The target is a DNA-binding transcriptional regulator, or possibly one domain of it.

Target sequence: MELEKLPLEQRVEQMKHTRLRPKDAAALFRVTRQALYKWMKDPEMAFPRPQKVNKNYAFWIEYDLRTWAETKGIDLTGPTK

Starting nanobody, numbered sequentially along the chain: QVQLVESGGGVVQTGDSLMLSCTVSGHSLSDLAAGWFRQTPRKQREFVAAINRIGTRTIYGNSVKGRFTVSRDNAKNMVYLRMNSLKPEDTAVYFCAVTVAVGTLESSEKYYDYWGQGTQVTVSS

Folding the sequences together gives this model.
């Protein structure tokens, strides 16, 4: 309920430490995981590469994905969760 | 810590142009989305314009669309509002405001955490 009122610096840091598994990353953009992987292969999209802990565990940082969206003019505003 | 100071307000005539500036200190503007709001004594605060943190998206209130332009200079930590074709109805105190918004851009004042003190713009007939 009070999460929207976290201090400015804390909200930025929280986003920089939030890990998104492929399912959650796809949900952020309202697309399928297959679409995300196609974006990674498309030089025009230049979608960020995930970090891999091992062959079965990969993630993106939320801040990085949101920053990429801004550079592409993709608007994430709206009913998302 | 984060402080916003508006400048550039004043008295102008109908049809004039005016540019407002907002100087941000205490935090890098490059992390922040910015917005402009205005208030008259008899009305609730009205959304004017907003710009995302890298300047690739802008949104405007209906009453100012086509006449006002919001911009930013992250290297100088400044946000601007150029107001063209000013009307008496534009008379108000103008506030700049900022928030963390990466990938989104909001027009409701509830999303903005830090606010300036405002600068008066008066447009005479």
């Amino acid at each position: 309920m009070e999460l929207e009122k976290l201090p400015l610096e804390q909200r930025v840091e929280q986003m920089k430490h939030t890990r998104l598994r492929p399912k959650d990353a796809a949900a952020l953009f309202r697309v399928t995981r297959q679409a995300l992987y196609k974006w990674m292969k498309d030089p025009e999209m230049a979608f960020p590469r995930p970090q891999k802990v091992n062959k079965n565990y990969a993630f993106w940082i939320e801040y990085d994905l949101r920053t990429w969206a801004e550079t592409k003019g993709i608007d994430l505003t709206g009913p998302t969760k | 810590q984060v402080q916003l100071v508006e400048s550039g307000g004043g008295v102008v005539q109908t049809g004039d142009s005016l540019m407002l500036s907002c100087t941000v200190s205490g935090h890098s503007l490059s992390d922040l989305a910015a917005g402009w709001f205005r208030q008259t004594p008899r009305k609730q605060r009205e959304f004017v314009a907003a710009i995302n943190r890298i300047g690739t998206r802008t949104i405007y209130g209906n009453s100012v669309k086509g006449r006002f332009t919001v911009s930013r200079d992250n290297a100088k930590n400044m946000v601007y509002l150029r107001m063209n074709s000013l009307k008496p109805e534009d008379t108000a105190v103008y506030f700049c405001a900022v928030t963390v918004a990466v990938g989104t851009l909001e027009s409701s004042e509830k999303y903005y955490d830090y606010w300036g003190q405002g600068t008066q713009v008066t447009v005479s007939s």

All the structures and outcomes described here come from computation, and none has been measured in an experiment.

The first trial puts tyrosine in place of Gly103, in the binder's CDR3. In silico, affinity falls far below that of the parent, the best design so far. The glycine backbone hydrogen-bonds to the target's helical Glu70 and to the backbone of its loop residue Leu76, whereas the variant has no reliable docked structure. Such a close main-chain approach probably leaves no room for an aromatic ring, so we keep glycine.

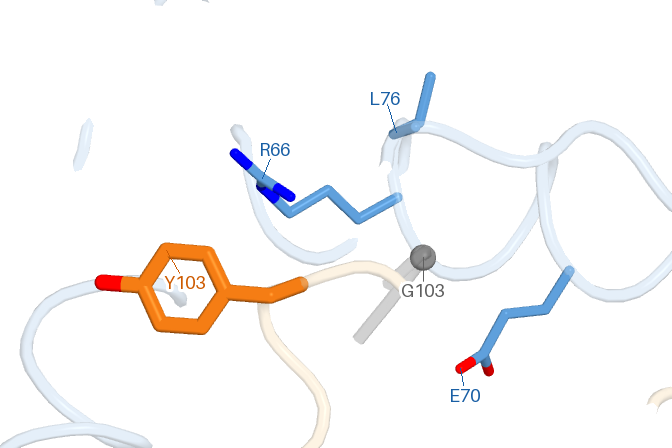
Tyrosine (orange) in place of Gly103 (gray), laid onto the parent's pose, with target Arg66, Glu70 and Leu76 in blue. Here and below, any dashes link polar atoms that lie close in one sampled model; the description keeps to bonds found in a majority of the models.

Alanine in place of Val100, also in CDR3, leaves the nanobody about as good a predicted binder. Valine rests against Leu8, Arg11 and Val12 on a target helix, and alanine reaches only Leu8. The contacts given up apparently count for little in this setting. Valine stays.

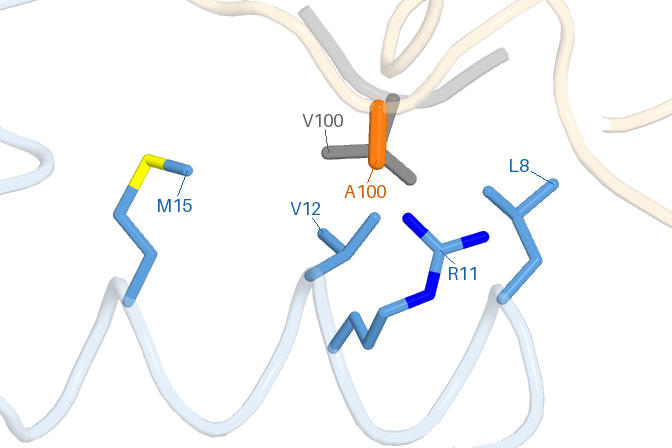
Alanine in place of Val100, with target Leu8, Arg11, Val12 and Met15.

For histidine in place of Gly103, the prediction is binding far weaker than the parent's. Glycine's backbone bonds to target Glu70 and Leu76 give way to an uncertain placement of the binder. Histidine is smaller than tyrosine and offers different hydrogen bonding, yet fares similarly, which suggests that the trouble is bulk.

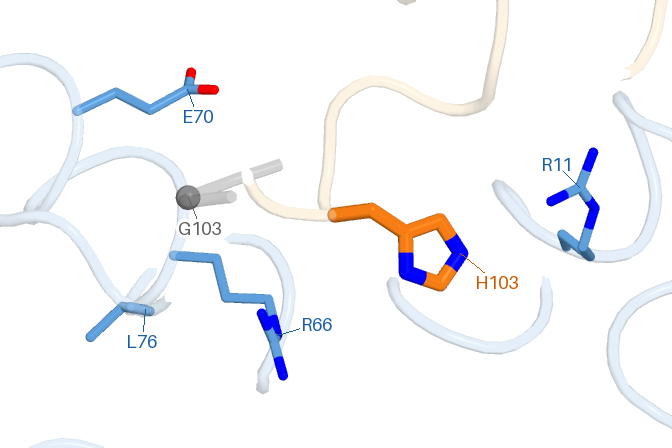
Histidine in place of Gly103, laid onto the parent's pose, with target Arg11, Arg66, Glu70 and Leu76.

With arginine in place of Tyr114, at the end of CDR3, the binder is expected to hold the target much as before. Both side chains lie against the target's Leu8. Arginine's aliphatic stem can presumably stand in for the ring, but it brings no advantage, and tyrosine remains.

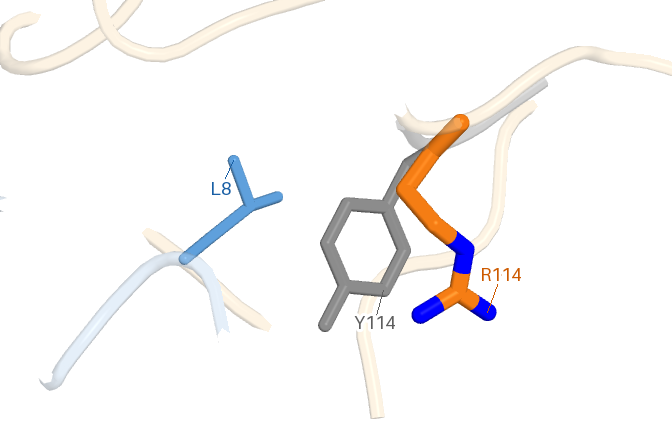
Arginine in place of Tyr114, with target Leu8.

Asparagine in place of Arg57, in CDR2, seems not to matter for predicted binding. The arginine lies against the target's loop residue Asp75 and forms a salt bridge with it, while the shorter, neutral asparagine only grazes it. An ion pair exposed to water often yields little net energy, and that may be the case here.

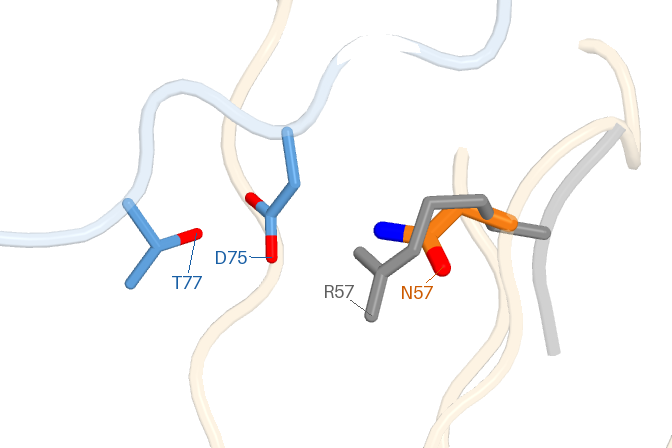
Asparagine in place of Arg57, with target Asp75 and Thr77.

Next comes histidine in place of Arg57, and its computed affinity is on par with the parent's. Histidine still leans on target Asp75, with a hydrogen bond replacing the salt bridge. Since an ion pair, a hydrogen bond and a glancing touch all serve about equally, this contact looks dispensable. The parent keeps its arginine.

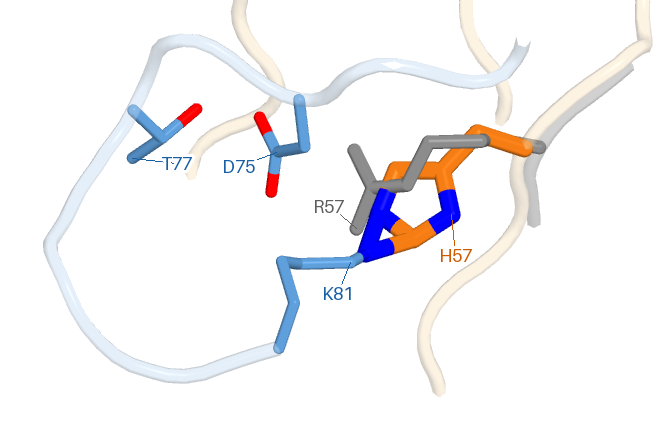
Histidine in place of Arg57, with target Asp75, Thr77 and Lys81.

Methionine in place of Val100 gives a binder predicted to be about as good as the parent. The longer side chain keeps the target's Leu8 and Val12, leaves Arg11 and reaches Met15, farther along the helix. It suits this largely nonpolar surface, but seems merely to trade one contact for another, and it is not carried forward.

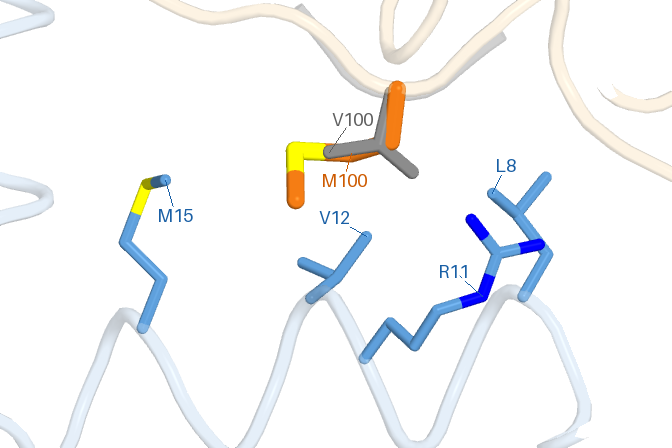
Methionine in place of Val100, with target Leu8, Arg11, Val12 and Met15.

With asparagine in place of Arg53, in CDR2, the model calls binding greatly weakened. Arginine hydrogen-bonds to Tyr63 and Thr67 of the target and lies along Glu70, forming a salt bridge with it. No dependable complex emerges for asparagine, which likely lacks the reach, and perhaps the charge, to engage this helix face. The swap that is harmless at position 57 is costly here.

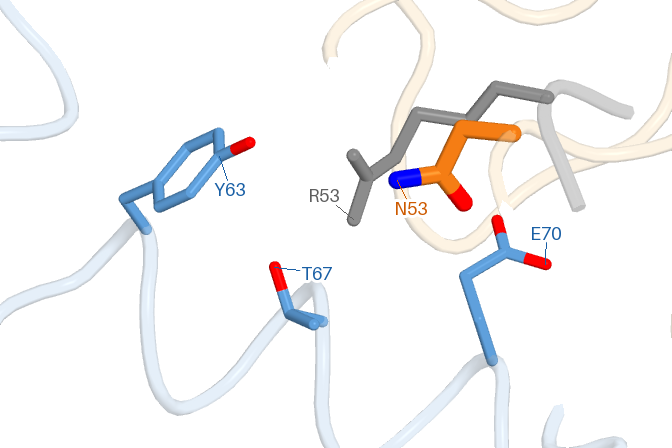
Asparagine in place of Arg53, with target Tyr63, Thr67 and Glu70.

Given glycine in place of Tyr114, the binder may well bind just as before, by the model's estimate. Position 114 loses the target's Leu8 and makes no lasting contact. Elsewhere, the binder's Val2 gains a backbone hydrogen bond to target Glu9, its His27 meets Val12, and its Asp31 forms a salt bridge with Lys16. These may offset the loss, or the ring may never have mattered much. The parent is unchanged.

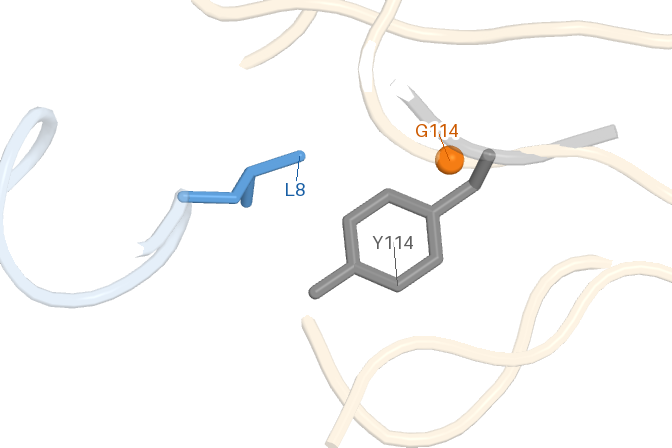
Glycine in place of Tyr114, with target Leu8.

Leucine in place of Gly103 seems to hurt binding in the prediction, plainly though less severely than tyrosine or histidine. Where glycine bonds through its backbone to target Glu70 and Leu76, the variant cannot be placed with any assurance. An aliphatic side chain apparently crowds the site too, or disfavors a loop shape that glycine adopts easily.

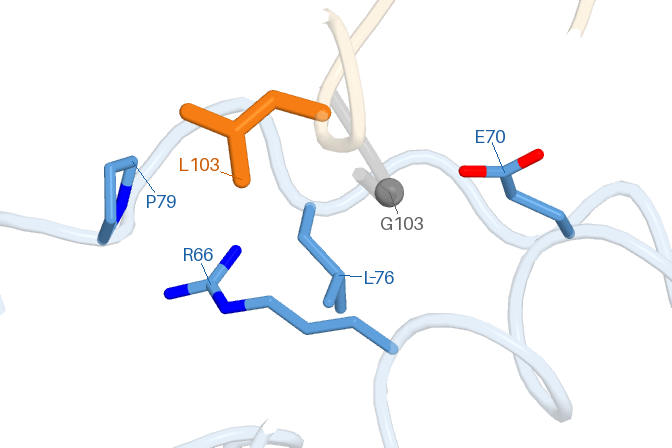
Leucine in place of Gly103, with target Arg66, Glu70, Leu76 and Pro79.

With glycine in place of Asp31, in CDR1, affinity declines in silico relative to the parent. The aspartate only brushes the target's Tyr63, yet without it the docking becomes uncertain. So faint a contact does not explain the loss. Glycine may loosen the loop, or the negative charge may be useful near target Lys16.

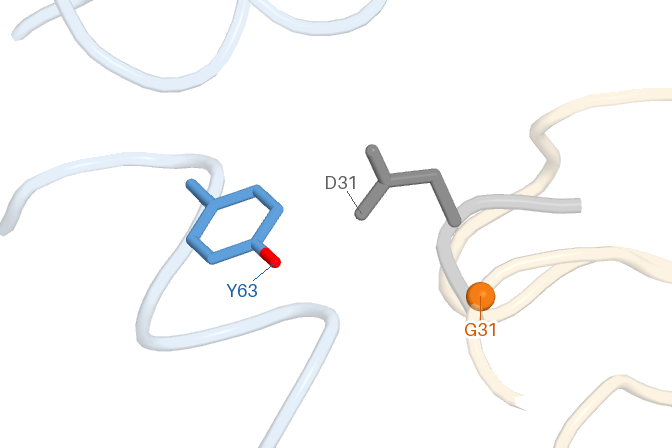
Glycine in place of Asp31, with target Tyr63.

Aspartate in place of Leu105, in CDR3, leaves a weaker predicted binder. Leucine's contact is a hydrogen bond from its backbone to the target's Thr77, and the variant has no well-defined binding mode. Aspartate could in principle make the same bond, so the side chain may matter indirectly, perhaps by holding the loop in shape. Leucine stays.

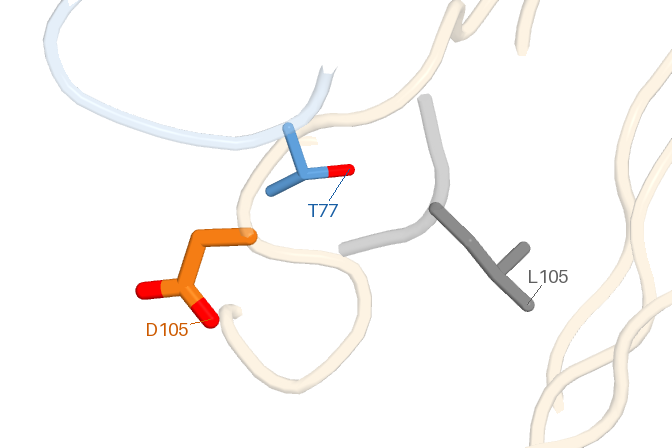
Aspartate in place of Leu105, laid onto the parent's pose, with target Thr77.

For leucine in place of Ile54, in CDR2, the computed verdict is improved binding. Both isomers sit against the target's Glu70 and Thr71. Nearby, the binder's Arg57 picks up target Gly73, while its Arg53 no longer packs against Glu70, though their salt bridge survives. These shifts do not clearly account for the gain, but moving the branch point away from the backbone may let CDR2 settle better on the end of the helix. This variant becomes the parent.

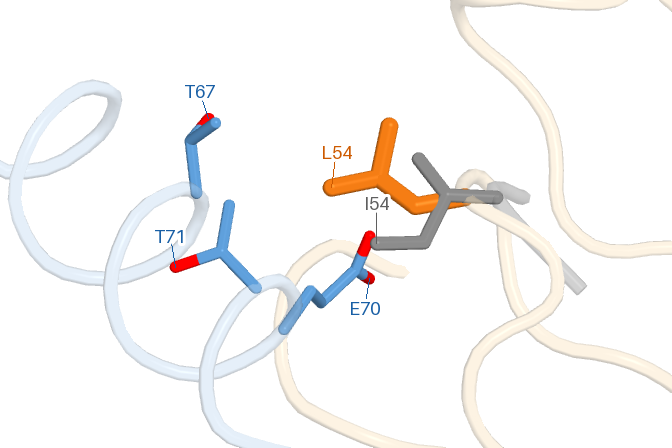
Leucine in place of Ile54, with target Thr67, Glu70 and Thr71.

With leucine in place of Val100, the binder is expected to bind about as avidly as this new parent. Leucine keeps the target's Arg11 and Val12 and exchanges Leu8 for Met15, while the binder's Arg57 loses touch with target Gly73. As with methionine, the packing moves along the helix without an evident net benefit, and valine is retained.

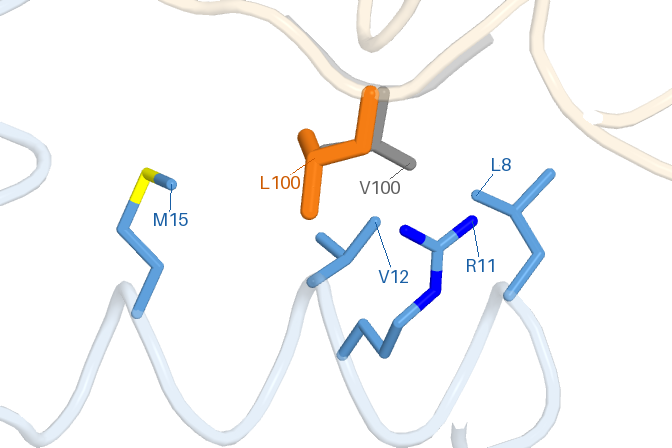
Leucine in place of Val100, with target Leu8, Arg11, Val12 and Met15.

Phenylalanine in place of Gly103 appears to hurt predicted binding badly. Once more, the backbone bonds to target Glu70 and Leu76 are replaced by an arrangement too uncertain to interpret. Polar and nonpolar rings alike do poorly, so lack of space remains the simplest explanation.

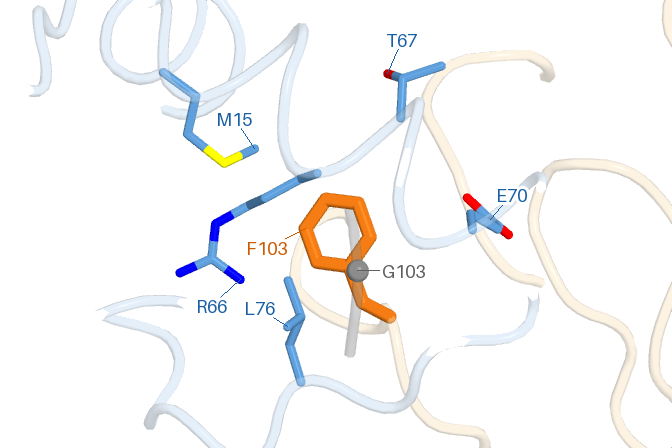
Phenylalanine in place of Gly103, with target Met15, Arg66, Thr67, Glu70 and Leu76.

Lysine in place of Arg53 raises the modelled affinity above the parent's. In this parent, arginine has a hydrogen bond to target Thr67 and the salt bridge to Glu70. Lysine hydrogen-bonds to both Tyr63 and Thr67, packs against Thr67, and engages Glu70 through its own backbone, with no salt bridge. Elsewhere the binder's His27 gains target Val12, its Asp31 pairs with Lys16 and its Val102 meets Thr67, while Arg57 leaves Gly73.

Taken with the asparagine result, this suggests that position 53 needs a long, positively charged hydrogen-bond donor more than that particular ion pair. Lysine's slimmer tip may also let neighboring loops seat better. It joins Leu54 in the parent.

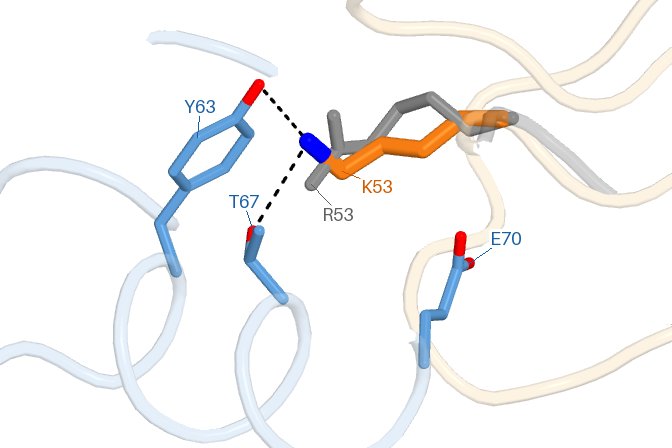
Lysine in place of Arg53, with target Tyr63, Thr67 and Glu70.

Leucine in place of Val100, now tried alongside Lys53, makes a stronger predicted binder. The local exchange is the same as before, with target Arg11 and Val12 kept and Met15 replacing Leu8, so these contacts alone do not explain the different outcome. The two parents differ only at position 53, and lysine may seat the binder so that the reach to Met15 pays off. Leu100 is carried forward.

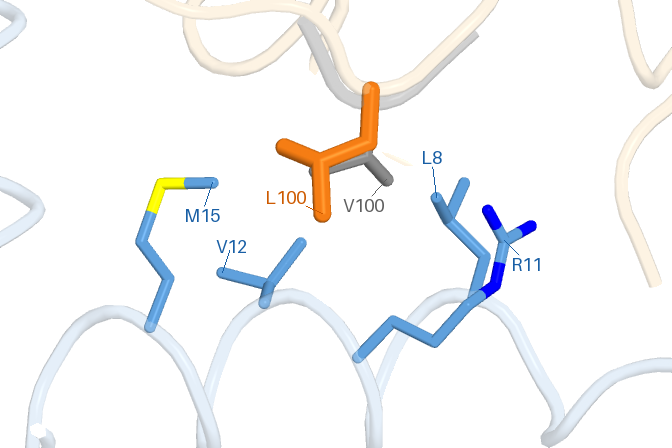
Leucine in place of Val100 in the Lys53 parent, with target Leu8, Arg11, Val12 and Met15.

For lysine in place of Leu105, the model returns binding far weaker than the parent's. The backbone hydrogen bond to target Thr77 disappears, and lysine only skims Asp75 and Thr77. The binder's Leu100 gains target Leu8 and its Val102 gains Ala69 and Glu70, but in CDR2, Asn52 and Leu54 both lose Glu70, including Leu54's backbone hydrogen bond. Since either charge is harmful at position 105, I suspect the nonpolar leucine supports a CDR3 shape on which the wider interface depends. The edit is dropped.

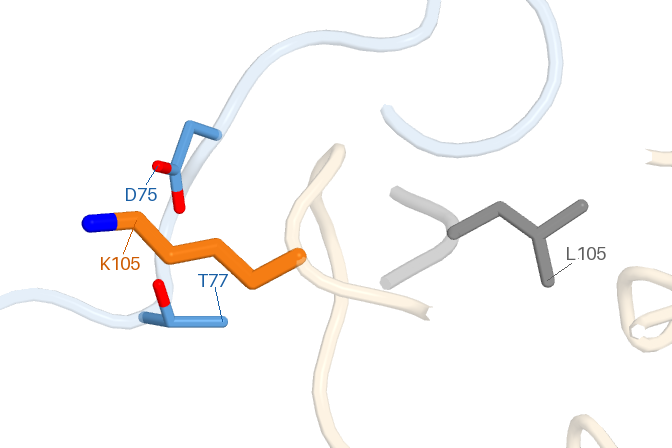
Lysine in place of Leu105, with the parent laid onto the variant's pose and target Asp75 and Thr77 shown.

The best design overall carries lysine in place of Arg53, leucine in place of Ile54 and leucine in place of Val100. It is predicted to bind far better than the starting nanobody, although its modelled interface is only moderately certain.

Final sequence: QVQLVESGGGVVQTGDSLMLSCTVSGHSLSDLAAGWFRQTPRKQREFVAAINKLGTRTIYGNSVKGRFTVSRDNAKNMVYLRMNSLKPEDTAVYFCAVTLAVGTLESSEKYYDYWGQGTQVTVSS

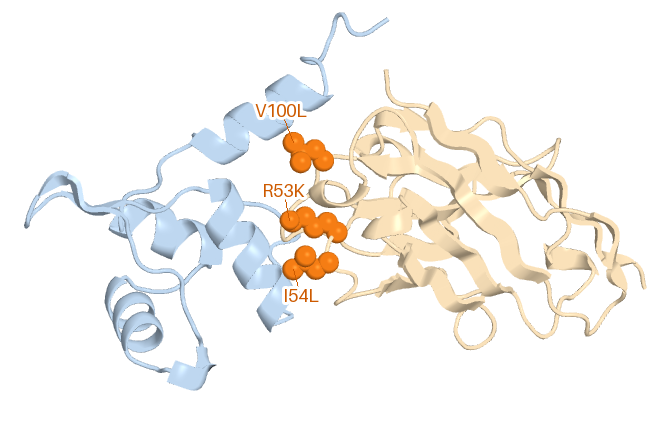
The whole final complex, with the target pale blue, the binder pale orange and the side chains that differ from the start as orange spheres.

The predictions favor a binder that grips the target's helix from Tyr63 to Thr71 and runs its CDR3 backbone closely along Leu76 and Thr77. They favor glycine at binder position 103, a long basic side chain at 53, with lysine preferred, and leucine at 54 against target Glu70 and Thr71. At 100, the nonpolar side chains tried are all tolerated, and leucine against target Arg11, Val12 and Met15 gives an advantage once Lys53 is present. Leu105 and Asp31 are worth keeping, the latter meeting target Val12, Lys16 and Tyr63 in the final model. Positions 57 and 114 accept quite different side chains, with no predicted gain. What to avoid, on these predictions, is bulk at 103, a short neutral residue such as asparagine at 53, a charge of either sign at 105, and glycine at 31.